# Mutations in a minibinder against a HAD hydrolase

The target was HAD hydrolase, family IA, variant 3.

Target sequence: MNIKELVTGYDTVIFDLGGVVLDLHYEATIEAFQKLGSEHFDELYSQALQTDLFDRYETGRISSLHFINKVKELLPGSVSPNEVVAAWNAMIKTFRPEKLILLEQLLNTHTTALLSNTNDLHMTYVRRKLKEISEKELEDYFHYTFLSHELKMRKPYKETFLHVCEQMKVKPDRVLFIDDSRQHIEGAKEAGINAFLFPQNQPF

Starting binder: MESLQEFFEENFPFVKSPYEYMLLYELAKRNLDKTLEEIKEKVKKVFPDDPGKLAKILENISPEQFEKLKEFVRSR

All structures and binding effects were computed and would need confirmation by experiment.

## p.Glu9Gln and p.Leu23Ala

In the binder, Glu9 (helix 1) contacted target Ser181, Arg182 and Gln183, while Leu23 (helix 2) lay against target Tyr45, Leu49 and Phe54. Built from the starting design, this variant was the stronger predicted binder and became the baseline. Gln9 hydrogen-bonded to the target backbone at Asp180 and Arg182; Ala23 retained only target Tyr45. Removing a negative charge near Asp180 may have helped, although neither mutation was tested alone.

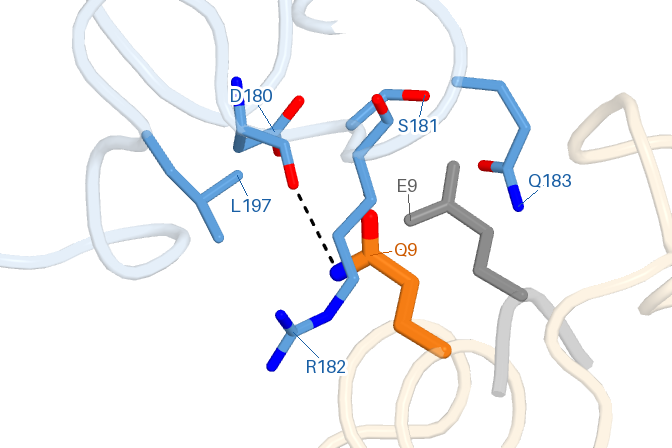
The p.Glu9Gln site (old side chain gray, new orange), with target Asp180, Ser181 and Arg182 in blue. In every panel, a dashed line is a polar contact in that particular model; some don't hold up in repeat predictions, and the text doesn't count them.

## p.Glu26Ala and p.Val46Ile

Glu26 (helix 2) hydrogen-bonded to the target backbone from Leu44 to Ser46; Val46 (helix 3) had no steady contact. Together, the mutations improved predicted affinity and were kept. Ala26 settled against target Phe41 and Tyr45, and Ile46 reached target Glu43. The aromatic patch may have suited a methyl group better than a carboxylate.

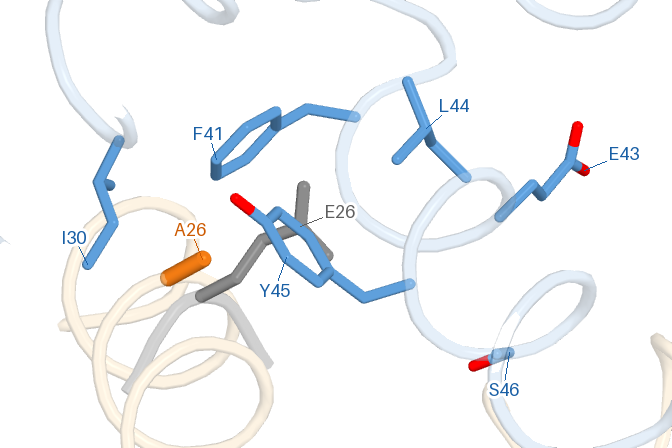
The p.Glu26Ala site, with target Phe41 and Tyr45.

## p.Lys16Val, p.Ala23Ile, p.Phe47Tyr and p.Arg76Leu

Ala23 touched target Tyr45. In the binder's loops, Lys16 met target Gln183, Phe47 covered target Ser46, Gln47 and Gln50, and Arg76 paired with target Glu27. Against the baseline, the variant lost heavily on predicted affinity. Ile23 added target Leu49, but Tyr47 kept only Ser46 and Leu76 could not form the salt bridge, losses that probably outweighed the gain.

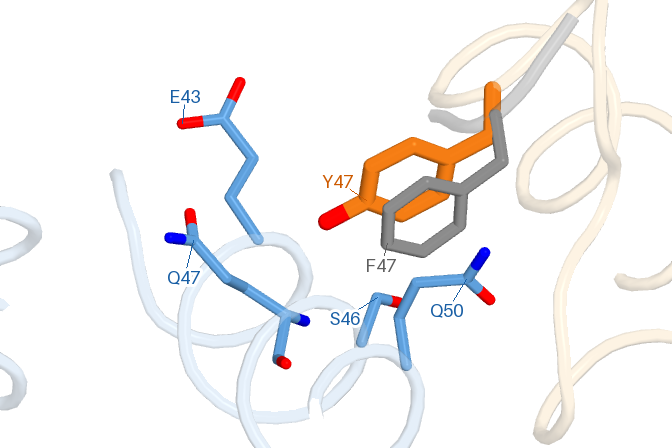
The p.Phe47Tyr site, with target Ser46, Gln47 and Gln50.

## p.Ser17Asp, p.Arg30Lys, p.Lys42Arg and p.Phe47His

Loop residue Ser17 lacked a steady partner, Arg30 (helix 2) contacted target Ser38, Lys42 (helix 3) paired with target Asp42, and Phe47 covered target Ser46, Gln47 and Gln50. The variant was the stronger predicted binder and replaced the baseline. Asp17 formed a salt bridge with target Arg154, and Arg42 with target Asp42 and Glu43. Lys30 lay along target Glu39, Phe41 and Asp42, and His47 hydrogen-bonded to Ser46. Better matching of charged and polar groups was the likely benefit.

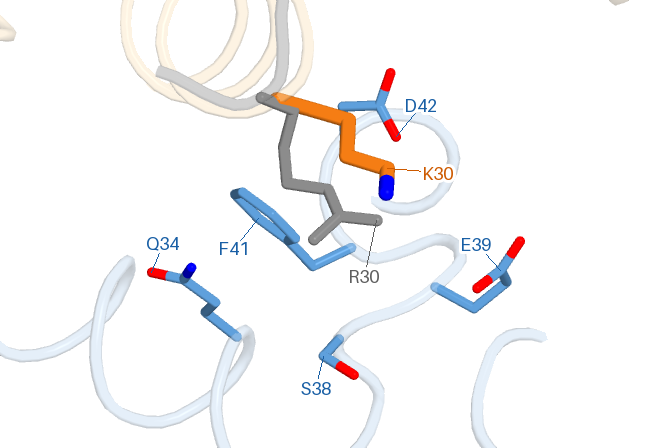
The p.Arg30Lys site, with target Ser38, Glu39, Phe41 and Asp42.

## p.Ala26Phe and p.His47Tyr

Ala26 rested on target Phe41 and Tyr45, and His47 hydrogen-bonded to target Ser46. The mutations weakened predicted affinity. Phe26 additionally reached target Ile30, Gln34 and Asp42, but this apparently did not make up for Tyr47 losing the Ser46 bonds.

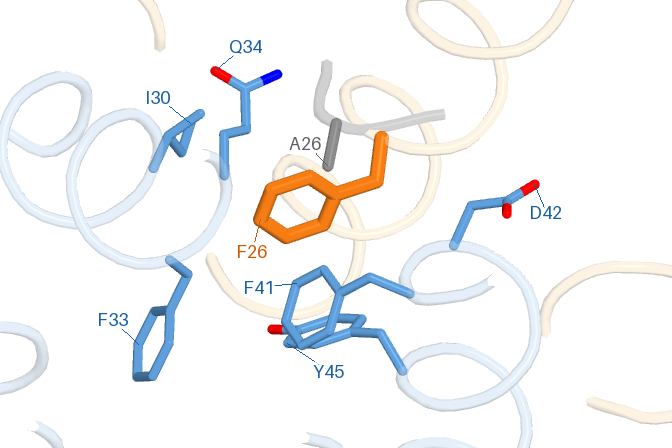
The p.Ala26Phe site, with target Ile30, Phe41 and Tyr45.

## p.Gln9Trp, p.Glu10Trp, p.Asp50Leu and p.Gly52Met

On helix 1, Gln9 bonded to the target backbone and Glu10 paired with target Arg182. Loop residue Asp50 hydrogen-bonded to target Gln50, which binder Gly52 only grazed. The variant lost to the baseline on computed affinity. Both tryptophans leaned on Arg182 and Met52 on Gln50, suggesting that bulk was a poor substitute for the lost polar bonds.

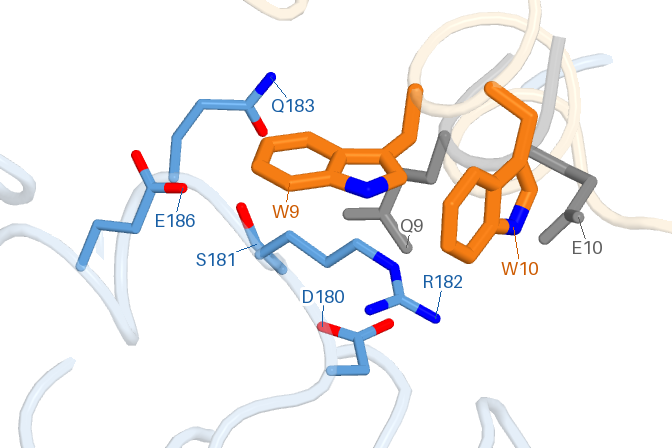
The p.Gln9Trp and p.Glu10Trp sites, with target Arg182, Gln183 and Glu186.

## p.Tyr25Val and p.Ala26Tyr

Tyr25 (helix 2) contacted target Glu27 and Ile30; Ala26 faced target Phe41 and Tyr45. Predicted binding was neither clearly stronger nor weaker, so the baseline stayed. Val25 lost a hydrogen bond to Glu27, while Tyr26 gained one to the Ile30 backbone and packed more widely. The effects may have cancelled.

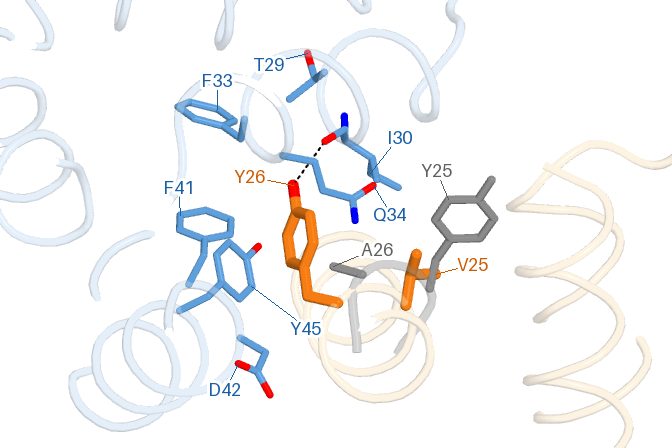
The p.Tyr25Val and p.Ala26Tyr sites, with target Ile30, Phe41 and Tyr45.

## p.Lys16Arg, p.Lys30Gln, p.Asn31Leu and p.Gly52Leu

The Lys16 backbone bonded to target Gln183, Lys30 and loop residue Asn31 contacted target Asp42, and Gly52 skimmed target Gln50. This set reduced modelled affinity. Arg16 gained a salt bridge with target Glu186, but Leu31 gave up a hydrogen bond to Asp42 and Gln30 removed a positive charge beside it, possibly the greater cost.

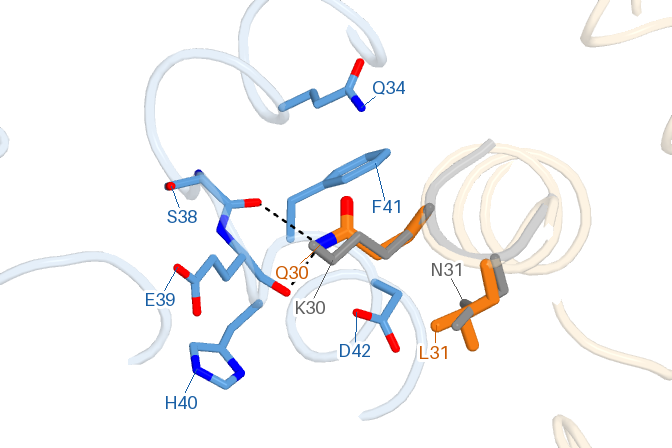
The p.Lys30Gln and p.Asn31Leu sites, with target Ser38, Phe41 and Asp42.

## p.Gln5Asp and p.Lys53Arg

Gln5 (helix 1) hydrogen-bonded to target Asp180, and Lys53 (helix 4) paired with target Asp52. Against the baseline, the variant lost on predicted affinity. Arg53 preserved its salt bridge, so the likelier cause was Asp5, which replaced hydrogen bonds with a like charge near Asp180.

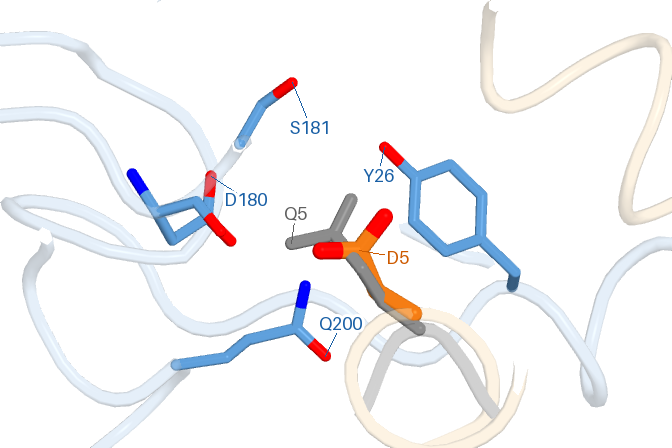
The p.Gln5Asp site, with target Asp180 and Ser181.

## p.Gly52His and p.Arg76His

Gly52 lay at the edge of target Gln50, and the C-terminal Arg76 paired with target Glu27. Derived from the baseline, this variant was the weaker predicted binder. Neither histidine made substantial contact, pointing to the missing salt bridge as the probable cause.

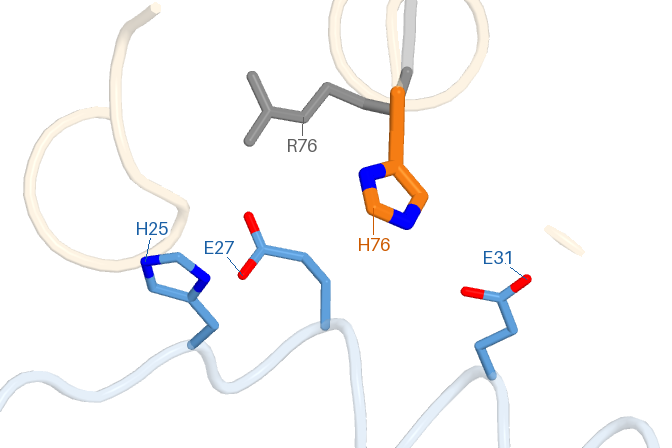
The p.Arg76His site, with target Glu27 and Glu31.

## p.Met22Glu and p.His47Tyr

Met22 (helix 2) nestled among target Tyr26, Thr29, Ile30, Tyr45 and Met91; His47 bonded to target Ser46. The mutations sharply weakened predicted affinity. Glu22 retained only Ile30 and Tyr45, and Tyr47 bonded to the Ser46 side chain but not its backbone. Placing a charge in a largely hydrophobic site probably contributed.

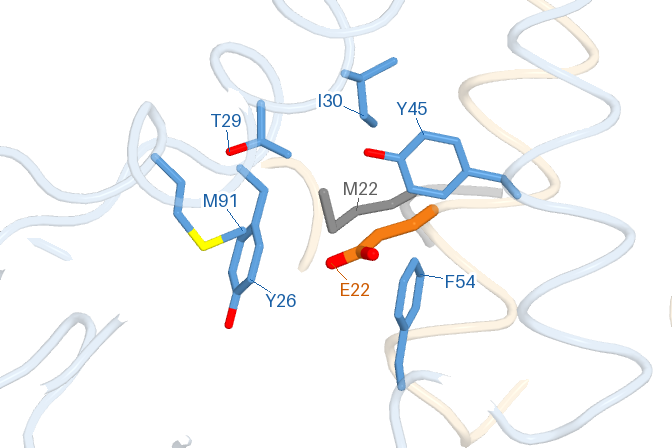
The p.Met22Glu site, with target Tyr26, Ile30, Tyr45 and Met91.

## p.Gln5Glu, p.Asp17Asn, p.Ala26Ile and p.His47Phe

Binder Gln5, Asp17 and His47 made polar bonds to target Asp180, Arg154 and Ser46, respectively; Ala26 touched target Phe41 and Tyr45. The variant fell far behind the baseline on computed affinity. Those polar bonds disappeared, and the wider packing of Ile26 apparently could not compensate.

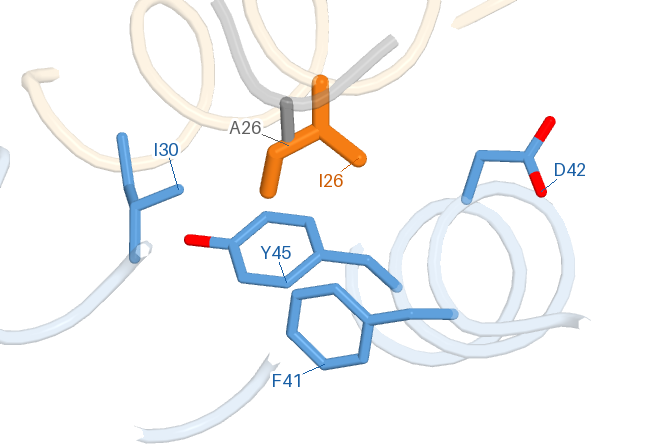
The p.Ala26Ile site, with target Ile30, Phe41, Asp42 and Tyr45.

## p.Gln9His, p.Tyr19Phe, p.Ala23Leu and p.Phe72Gln

Gln9 bonded to the target backbone and Tyr19 (helix 2) to target Glu58. Ala23 touched target Tyr45 and Leu49, while Phe72 (helix 5) grazed target Glu27. The variant was predicted to be much the weaker binder. His9 and Phe19 lost those hydrogen bonds. Leu23 met target Tyr45 and Ser46, while binder Ala26 left the aromatic patch, perhaps because leucine shifted the helix.

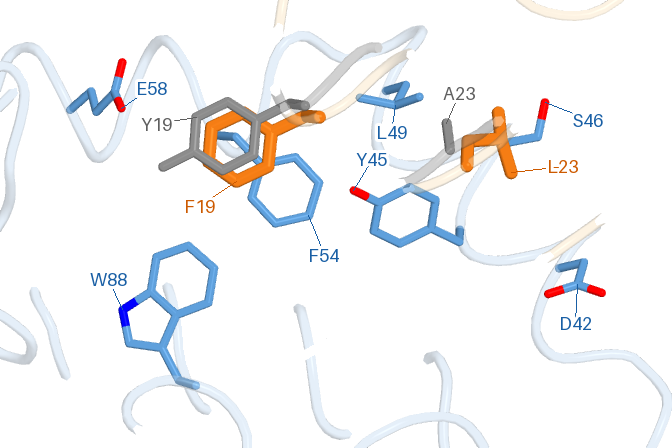
The p.Tyr19Phe and p.Ala23Leu sites, with target Tyr45, Phe54, Glu58 and Trp88.

## p.Lys29Phe and p.His47Tyr

Lys29 (helix 2) lay against target Gln34 and Phe41, and His47 bonded to target Ser46. The pair lowered predicted affinity. Phe29 kept the same partners, whereas Tyr47 bonded to the backbone of target Gln47 instead, again suggesting that histidine fitted better.

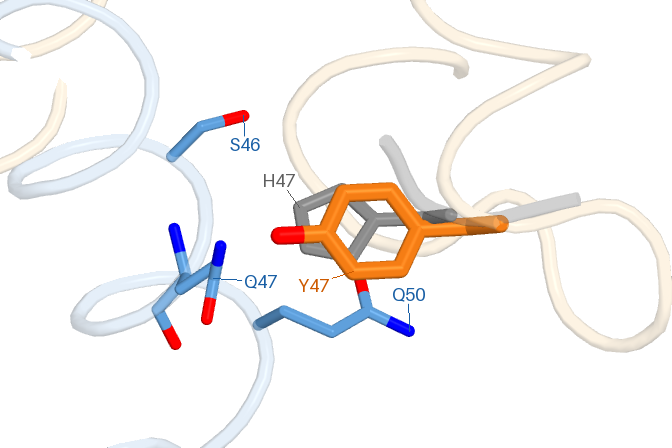
The p.His47Tyr site, with target Ser46, Gln47 and Gln50.

## p.Lys29Glu and p.Lys53Glu

Lys29 contacted target Gln34 and Phe41, and Lys53 paired with target Asp52. Against the baseline, the variant lost by a wide margin on predicted affinity. Both glutamates made only marginal contact, plausibly because this acidic face of the target repelled them.

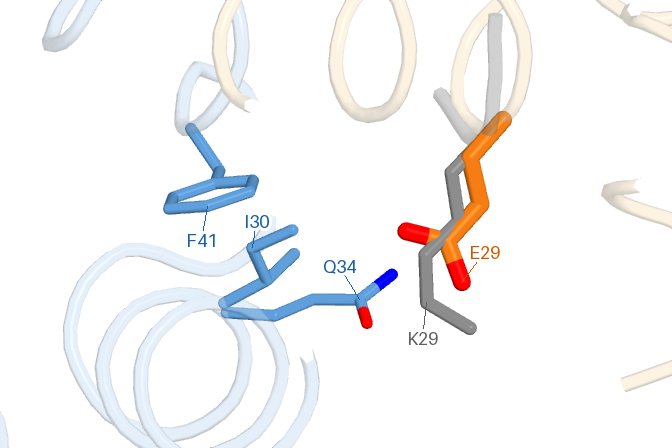
The p.Lys29Glu site, with target Ile30, Gln34 and Phe41.

## p.Ala26Leu and p.Leu27Gln

On helix 2, Ala26 touched target Phe41 and Tyr45, and Leu27 touched target Asp42. The variant was a weaker predicted binder than the baseline. Leu26 added target Ile30 and Gln34, and Gln27 hydrogen-bonded to Asp42. These gains did not explain the result, though binder Met22, Tyr25 and Lys29 each lost some packing.

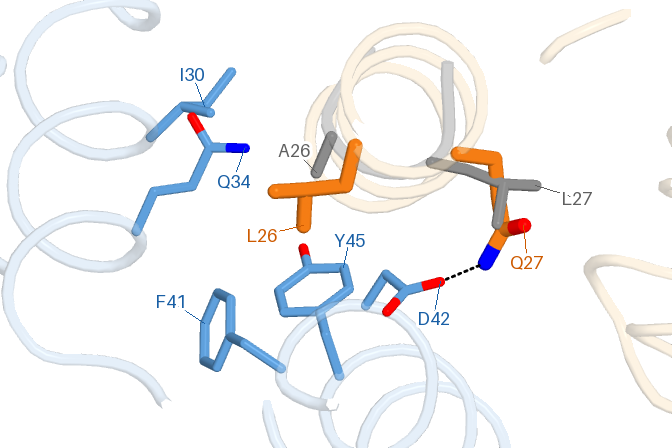
The p.Ala26Leu and p.Leu27Gln sites, with target Phe41, Asp42 and Tyr45.

## p.Glu6Asp, p.Val15Leu, p.Pro18Lys and p.Gly52Ser

Pro18 (helix 2) rested on target Tyr26, and loop residue Val15 had no steady partner. Glu6 (helix 1) brushed target Pro199 and Gln200, as Gly52 did target Gln50. The mutations improved predicted affinity and were kept. Lys18 retained Tyr26 and paired with target Glu58, and the Leu15 backbone bonded to target Gln183; Asp6 and Ser52 stayed peripheral. The gains may have outweighed the lost salt bridge between binder Asp17 and target Arg154.

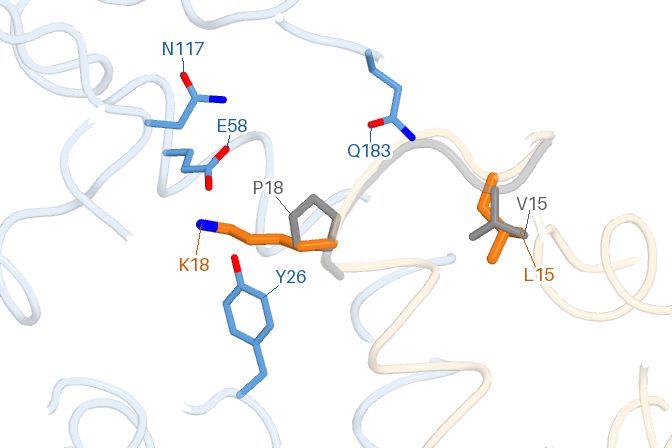
The p.Pro18Lys and p.Val15Leu sites, with target Tyr26, Glu58 and Gln183.

## The accumulated mutations

This last variant was the best overall, predicted to bind far better than the start, with a confidently modelled interface. It carried p.Glu6Asp, p.Glu9Gln, p.Val15Leu, p.Ser17Asp, p.Pro18Lys, p.Leu23Ala, p.Glu26Ala, p.Arg30Lys, p.Lys42Arg, p.Val46Ile, p.Phe47His and p.Gly52Ser.

Final binder: MESLQDFFQENFPFLKDKYEYMALYALAKKNLDKTLEEIKERVKKIHPDDPSKLAKILENISPEQFEKLKEFVRSR

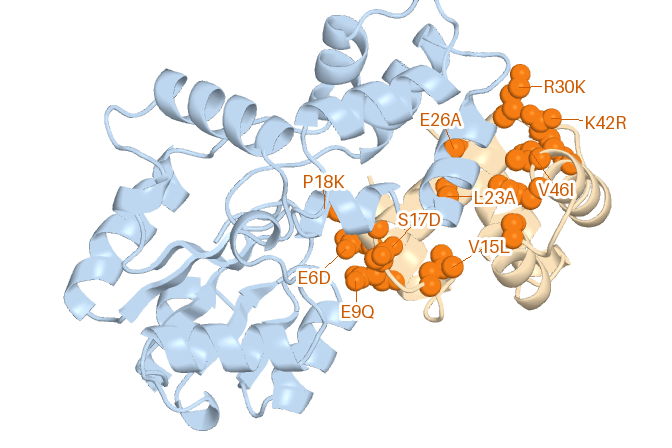
The final complex, with the target pale blue, the binder pale orange and mutated side chains as orange spheres.

Because mutations always came in groups, preferences at single positions remained inferences. On binder helix 2, the predictions favored hydrophobic Met22 against target Tyr26, Ile30 and Tyr45, with small alanines at 23 and 26. Larger residues at 26 added contacts, but those variants at best tied. Binder Lys18 and Tyr19 offered a positive charge and a hydroxyl to target Glu58.

Around this core, the predictions favored basic binder residues facing target acids: Lys30 and Arg42 near Asp42, Lys53 at Asp52, and Arg76 at Glu27. They also favored neutral hydrogen-bonding side chains, namely Gln5 and Gln9 near target Asp180, Asn31 at target Asp42, and His47 at target Ser46. The binder changes to avoid, judging by predicted affinity, were acids at 5, 22, 29 or 53, tyrosine at 47, aromatic rings at 9, and loss of Arg76.